Researcher: The target is a ribbon-helix-helix domain-containing protein from Azospirillum, possibly just one domain of it: MQMRNIRVNGKRTSMKLMPVEWESLEEICTREHMTMSELVSKIDAERQDSDNLTGCVRVFALCYFRKAAGLSEPMPRHRAPETIAYAAE

The starting design is a 90-residue minibinder: PSKEEDQERTKRLLRDFLKEMLDSGKMNKQVLAVIFGLLIEMKDGVEAFKKILKELSPKQRKIVRENAKKIDEDDEDSKLLKEIVKEVLN

Computed backbone of the complex, before any changes:
Amino acid sequence: MQMRNIRVNGKRTSMKLMPVEWESLEEICTREHMTMSELVSKIDAERQDSDNLTGCVRVFALCYFRKAAGLSEPMPRHRAPETIAYAAE
Amino acid sequence: PSKEEDQERTKRLLRDFLKEMLDSGKMNKQVLAVIFGLLIEMKDGVEAFKKILKELSPKQRKIVRENAKKIDEDDEDSKLLKEIVKEVLN
Repeated sequence: MQMRNIRVNGKRTSMKLMPVEWESLEEICTREHMTMSELVSKIDAERQDSDNLTGCVRVFALCYFRKAAGLSEPMPRHRAPETIAYAAE
Repeated sequence: PSKEEDQERTKRLLRDFLKEMLDSGKMNKQVLAVIFGLLIEMKDGVEAFKKILKELSPKQRKIVRENAKKIDEDDEDSKLLKEIVKEVLN
């Protein structure tokens, strides 16, 4: 895992992902015209307090690329997916 | 449901999603890595990943091998992902 510090909703937050996972988020940022801070802050604001942020970010990325591939949701409801609301809302 | 039951359900859903992406023709290294990242945070997640790989068809295995080759070995978990793919899917 590679650690990065990101400002998430005004707080400095540390997150660990594989470099290829960071690349996936950077791709989403490019497609959505967001910074990493903006993307992760949006995910953080929608997650339930009991869910860890890294898991929520991974599920968001998974759902994003699934939707981009033309596959319909859903994702598992019993983990981070429930907190992300598959944002397309 | 217990945490163990929720994790086992999530492993099955991740398996099904991996297979869907493989069959869609739109699998990429990013999705492969994210699925691995979710699995390794669960109890026995590495074994779950190996089991999923063993269930794949020859066409699906080819796609996984192709995408794993594109992942750089810059960290221990990326190395582990690539090593598991080499070991199981030779």

What does the site look like?

Modeller: It is largely helical. Binder helix 2 lays Val31, Val34, Ile35 and Leu38 across target Arg58, Val59, Leu62 and Phe65, with salt bridges from binder Lys29 to target Glu23 and from binder Glu41 to target Arg58. Helix 1 meets target Arg66, Ala69 and Leu71, while binder Asp75 and Asp77 hydrogen-bond to the backbone of target Met1. Every structure and outcome here is computed, and none is confirmed by experiment.

Researcher: What happens with Phe17Thr in helix 1 and Gly37Ser in helix 2?

Modeller: The pair is predicted to strengthen binding, so this variant becomes the incumbent, the design that further replacements build on. Thr17 keeps the contact with target Leu62 but gives up Arg66. Gly37 makes a backbone hydrogen bond to target Arg58, whereas Ser37 rests against that arginine and hydrogen-bonds to target Glu21. A small hydroxyl plausibly suits this charged spot, though neither replacement can be credited separately.

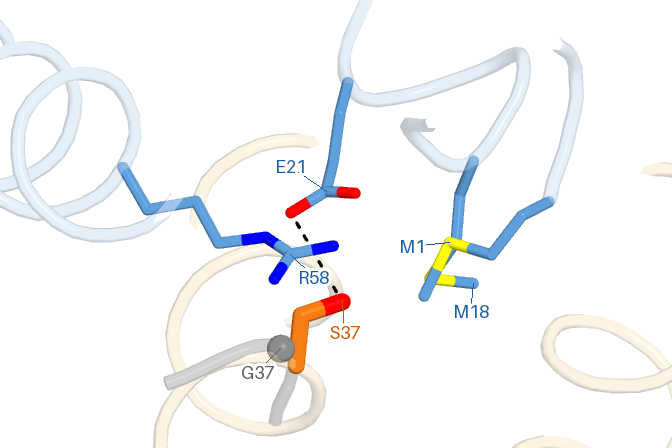
Gly37Ser beside target Met1, Met18, Glu21 and Arg58, with the old side chain gray, the new one orange and target residues blue. Here and below, any dashes link polar atoms that lie close in one sampled model; a bond that most other predictions lack is treated as absent in the text.

Researcher: And Leu13Ile in helix 1 with Lys29Phe in helix 2?

Modeller: Predicted binding is weaker. Leu13 lies against target Pro74 and Met75, while Ile13 finds no lasting partner. Phe29 still touches target Val20 but cannot form the lysine's salt bridge with Glu23. Either loss could be responsible.

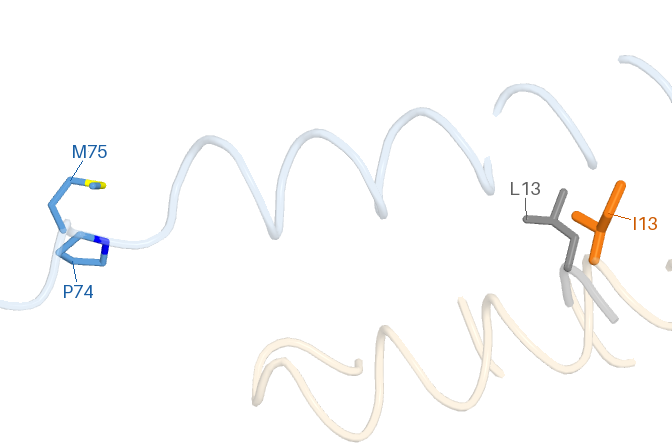
Leu13Ile with target Pro74 and Met75.

Researcher: What about Gln30Arg in helix 2 and Asp77His in helix 5?

Modeller: The calculation disfavors them. Arg30 keeps target Ser24, trades Val20 for Phe65 and forms a salt bridge with Glu27. His77 touches target Met1 and Met18 but lacks the aspartate's hydrogen bond to the Met1 backbone. A new salt bridge does not guarantee a net gain.

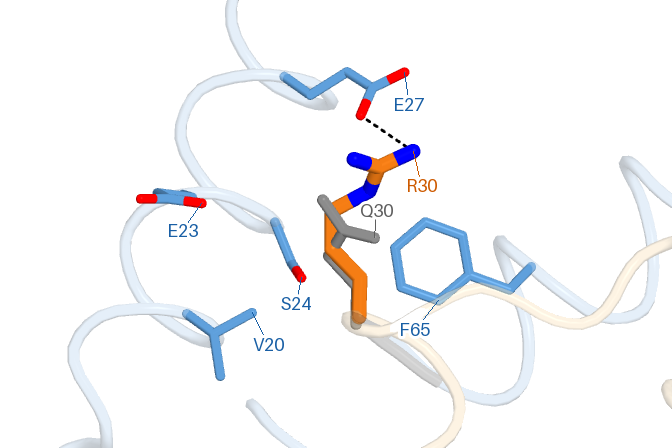
Gln30Arg among target Val20, Glu23, Ser24, Glu27 and Phe65.

Researcher: How do Arg9Val in helix 1 and Leu81Trp in helix 5 fare?

Modeller: They are predicted to weaken binding greatly. Val9 reaches target His78, where Arg9 has no stable contact, and Trp81 loses the leucine's glancing touch on target Met18. Binder Ala33 and Asp75 also lose target Met18 and Pro19, respectively. The bulky tryptophan may disturb its surroundings, but the contacts don't clearly explain so large a drop.

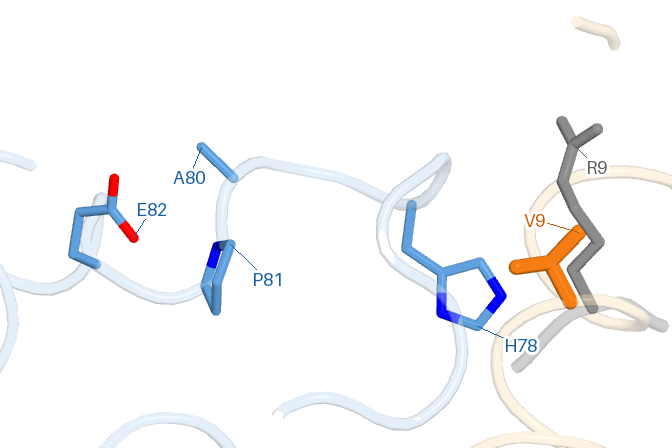
Arg9Val with target His78, Ala80, Pro81 and Glu82.

Researcher: What of Phe36Trp in helix 2 with Asp74Asn in a loop?

Modeller: This variant is disfavored by the calculation. Trp36 settles against target Met18, which the phenylalanine only grazes, and Asn74 brushes target Pro19 just as the aspartate does. Binder Ser37 gains a hydrogen bond to target Arg58, while binder Gln30 loses target Val20. These mixed changes offer no clear cause.

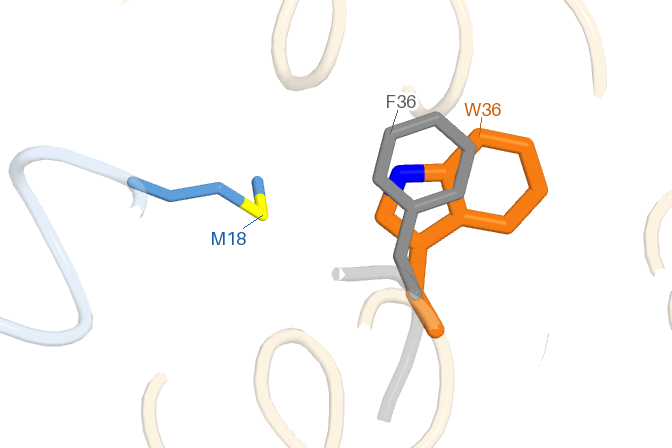
Phe36Trp beside target Met18.

Researcher: What does Leu38Val do alone, in helix 2?

Modeller: It is predicted to weaken binding. Leu38 lies against both target Arg58 and Val59, but valine retains only Arg58. Since both side chains are hydrophobic, the likely problem is the shorter reach, perhaps compounded by valine's lower preference for helices.

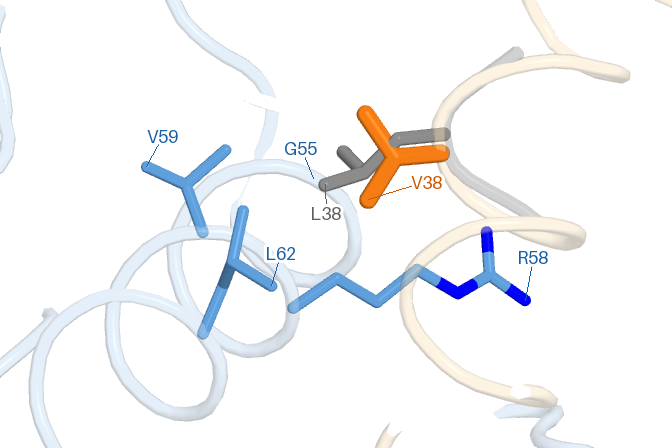
Leu38Val with target Gly55, Arg58, Val59 and Leu62.

Researcher: And Leu38Phe, together with Ser78Asp in helix 5?

Modeller: Predicted binding is far weaker, and the binder cannot be placed reliably, so there are no new contacts to read. A rigid ring may not fit where leucine meets target Arg58 and Val59. Alternatively, a charge may be unwelcome where Ser78 skims target Met18 and Pro19.

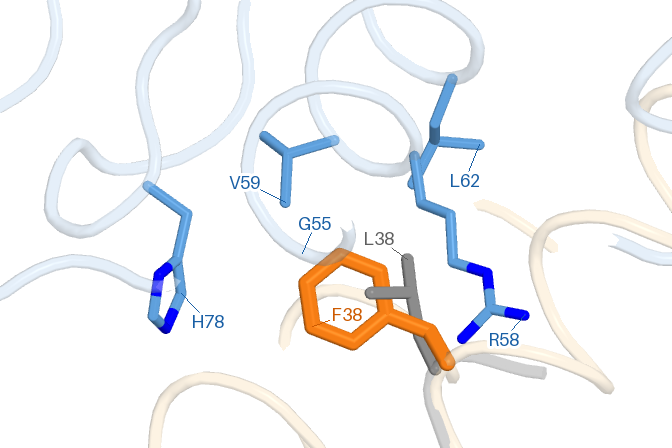
Leu38Phe with target Gly55, Arg58, Val59, Leu62 and His78.

Researcher: How about Leu38Asp with the loop replacement Asp75Ile?

Modeller: The calculation strongly disfavors this too, and the arrangement of the complex is again uncertain. Aspartate puts a charge in place of leucine's hydrophobic contact with target Val59. Isoleucine has no side-chain group to reproduce Asp75's hydrogen bond to target Met1. Both are plausible costs, judging from chemistry alone.

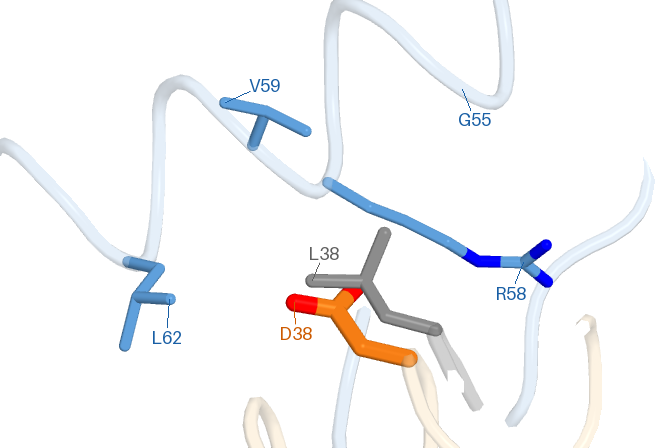
Leu38Asp with target Gly55, Arg58, Val59 and Leu62.

Researcher: What does Ser37Arg do by itself?

Modeller: Predicted binding is about the same, so serine stays. Arg37 spreads over target Met1, Met18, Glu21 and Arg58, but loses the hydrogen bond to Glu21 and brings its positive charge near Arg58. Binder Asp77 also stops packing against target Met1. Gains and costs appear to cancel.

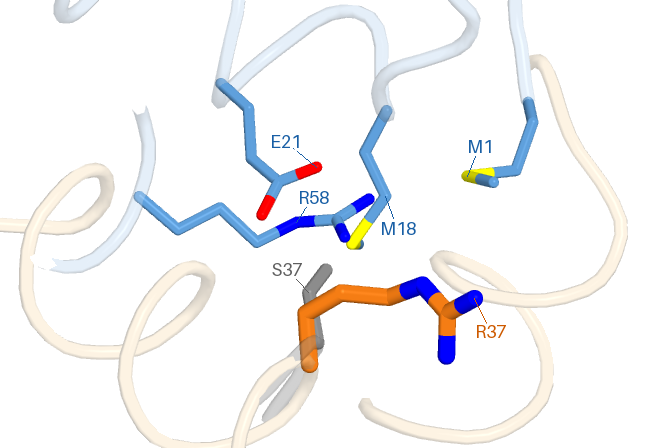
Ser37Arg among target Met1, Met18, Glu21 and Arg58.

Researcher: And Ser37Gln combined with Met21Leu in helix 1?

Modeller: That is predicted to weaken binding sharply. Met21 spans target Arg66, Ala69 and Leu71, whereas leucine holds only Leu71. Gln37 touches target Met18, Glu21 and Arg58, hydrogen-bonding to Arg58 instead of Glu21. Because arginine is tolerated at 37, size alone is an unlikely explanation, and the thinner packing at 21 may contribute.

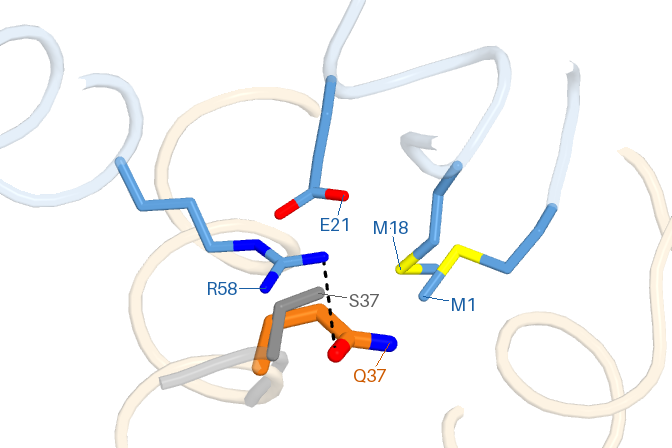
Ser37Gln with target Met1, Met18, Glu21 and Arg58.

Researcher: What about Ser37Glu with Val31Met, also in helix 2?

Modeller: Predicted binding is much weaker. Glu37 forms a salt bridge with target Arg58, but replaces serine's hydrogen bond to target Glu21 with a close approach of negative charges. Met31 keeps valine's contact with target Phe65, while binder Met21 loses target Ala69. Repulsion at 37 and extra bulk at 31 are both possible causes.

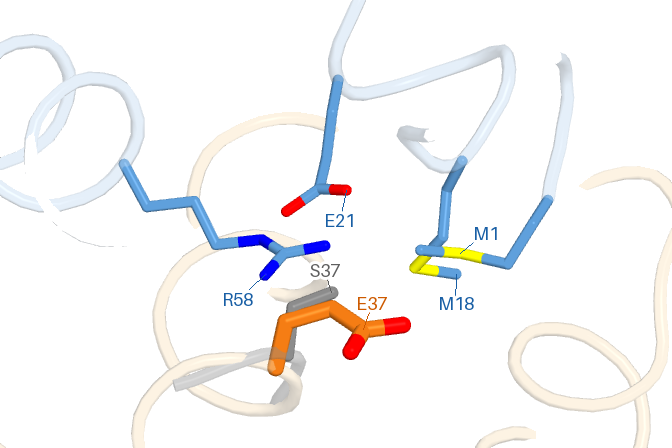
Ser37Glu beside target Met1, Met18, Glu21 and Arg58.

Researcher: How do Leu13Ala and Asp77Val fare together?

Modeller: They are favored by the calculation, and both join the incumbent. Ala13 loses target Pro74 and only grazes Met75, so leucine's packing there seems dispensable. Val77 gives up the hydrogen bond to target Met1 but lies against both Met1 and Met18. A nonpolar side chain may suit those methionines, although the gain cannot be assigned to either replacement.

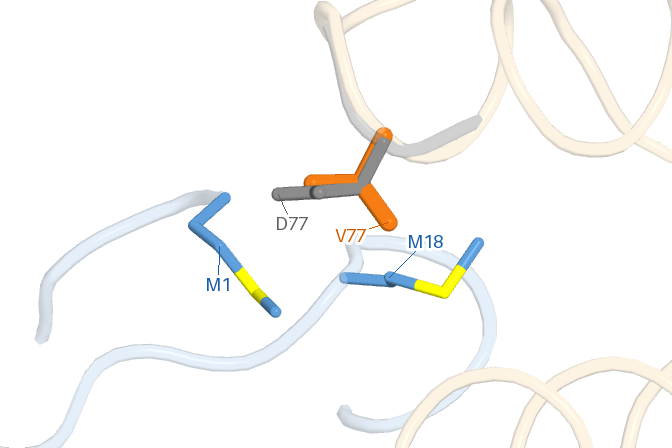
Asp77Val beside target Met1 and Met18.

Researcher: What happens with Met21Ile alone?

Modeller: It is predicted to weaken binding. Isoleucine keeps target Arg66 but loses Ala69 and Leu71. Leucine also covers less of this patch, which suggests that methionine's long, flexible chain spans it in a way these branched ones cannot.

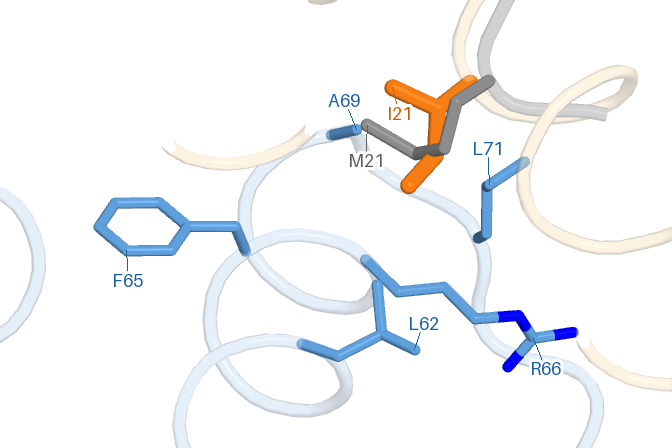
Met21Ile with target Leu62, Phe65, Arg66, Ala69 and Leu71.

Researcher: And Gln30Tyr alone?

Modeller: Predicted binding is stronger, and Tyr30 is carried forward. Gln30 touches only target Ser24 in this background. Tyrosine extends over Val20, Glu23, Ser24, Glu27 and Phe65, and hydrogen-bonds to Glu23. A broad ring with a polar tip seems well matched to this partly hydrophobic, partly acidic surface. Binder Ile71 and Glu73 also gain contacts with target Val20 and Pro19, respectively, though Glu73 approaches the like-charged target Glu23.

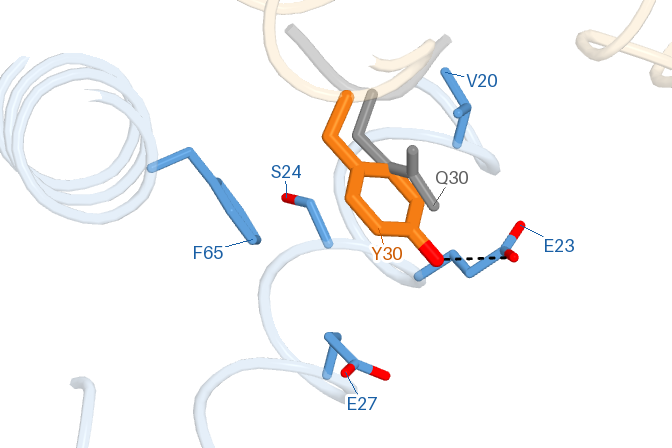
Gln30Tyr among target Val20, Glu23, Ser24, Glu27 and Phe65.

Researcher: What about Asp6Tyr in helix 1, with the reversion Val77Asp?

Modeller: The calculation shows essentially no preference, so the incumbent stands. Tyr6 reaches target Glu82, where Asp6 has no regular partner. Asp77 recovers its hydrogen bond to target Met1 and loses Met18. Position 77 may accept either chemistry, unless the two replacements offset each other.

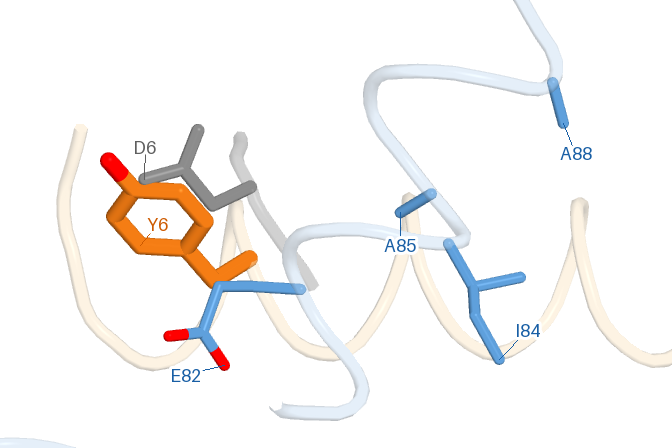
Asp6Tyr with target Glu82, Ile84, Ala85 and Ala88.

Researcher: And Val77Phe with the loop replacement Met42Tyr?

Modeller: Predicted binding is little changed, and neither is kept. Position 42 makes no persistent target contact with either side chain. Phe77 meets target Met1 and Met18 just as valine does, so the larger ring finds no additional partner.

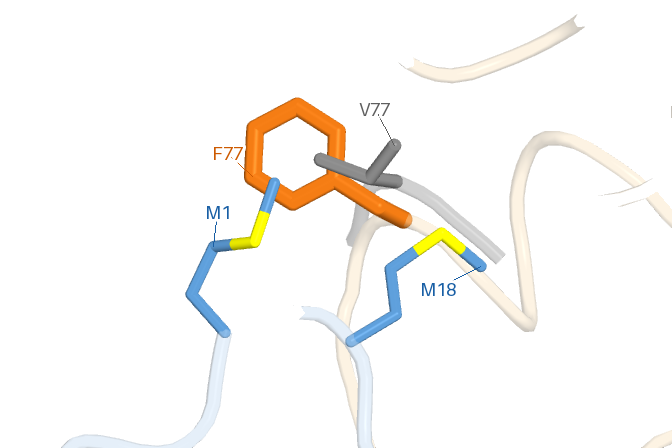
Val77Phe beside target Met1 and Met18.

Researcher: What does Tyr30Arg do?

Modeller: It is strongly disfavored by the calculation. Arginine keeps target Ser24 and forms a salt bridge with Glu27, but loses Val20, Phe65 and Glu23, including the hydrogen bond. Binder Ala33 and Ile71 also let go of target Val20. This isolated replacement suggests that broad coverage matters more here than charge pairing.

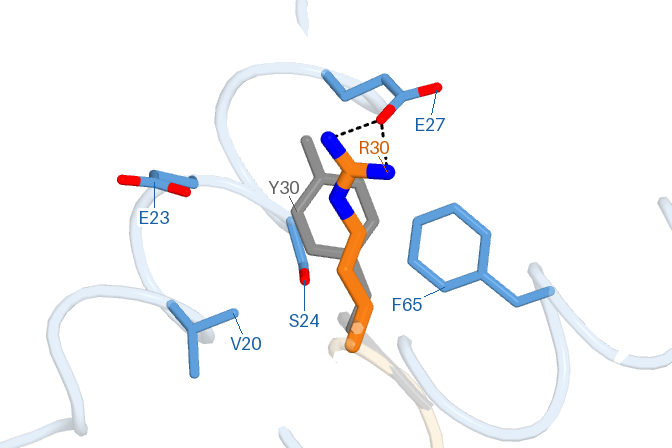
Tyr30Arg among target Val20, Glu23, Ser24, Glu27 and Phe65.

Researcher: How about Thr17Leu with Glu73Asp in a loop?

Modeller: Predicted binding stays about level, leaving the incumbent in place. Leu17 adds target Arg66 to the contact with Leu62. The shorter Asp73 loses target Pro19 and escapes the charge of target Glu23, but binder Asp72 now approaches that glutamate, and binder Tyr30 loses its hydrogen bond to it. These shifts may balance out.

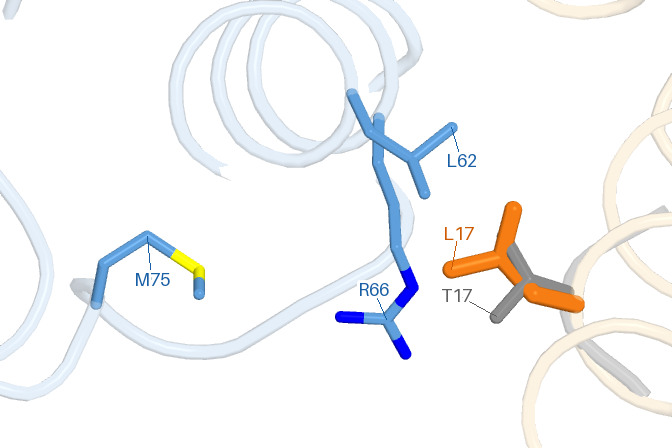
Thr17Leu with target Leu62, Arg66 and Met75.

Researcher: Which design comes out best overall?

Modeller: The one carrying Leu13Ala, Phe17Thr, Gln30Tyr, Gly37Ser and Asp77Val. Its predicted binding is far stronger than the starting design's, and its interface is modelled with confidence. Its sequence is: PSKEEDQERTKRALRDTLKEMLDSGKMNKYVLAVIFSLLIEMKDGVEAFKKILKELSPKQRKIVRENAKKIDEDDEVSKLLKEIVKEVLN

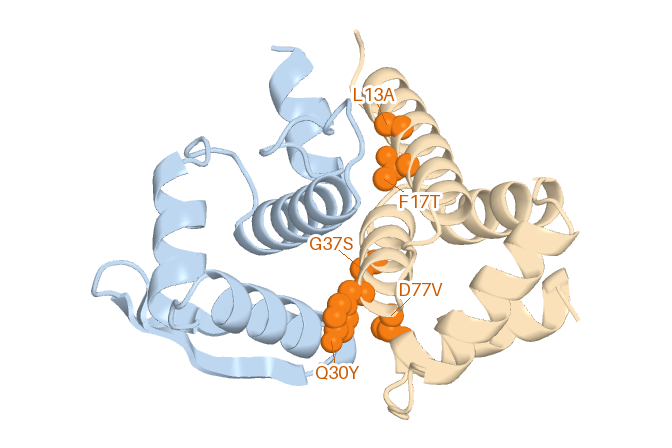
The whole final complex, with the target pale blue, the binder pale orange and side chains that differ from the start as orange spheres.

Researcher: So what does this target want from a binder?

Modeller: The predictions favor an interface centered on binder helix 2 and supported by helix 1. The clearest preferences are tyrosine at 30, covering the surface between target Val20 and Phe65; leucine at 38, reaching target Arg58 and Val59; and methionine at 21, spanning target Arg66, Ala69 and Leu71. Less firmly, they favor serine at 37, bonded to target Glu21, with arginine an equal alternative. Valine at 77 sits against target Met1 and Met18, though that position and 17 appear more permissive. The salt bridges from binder Glu20, Lys29 and Glu41 remain in the best design, but none is tested alone.

The calculation disfavors shortening 38 to valine, putting a branched chain at 21 and trading the ring at 30 for arginine. Paired replacements also cast suspicion on phenylalanine or aspartate at 38, and on glutamine or glutamate at 37.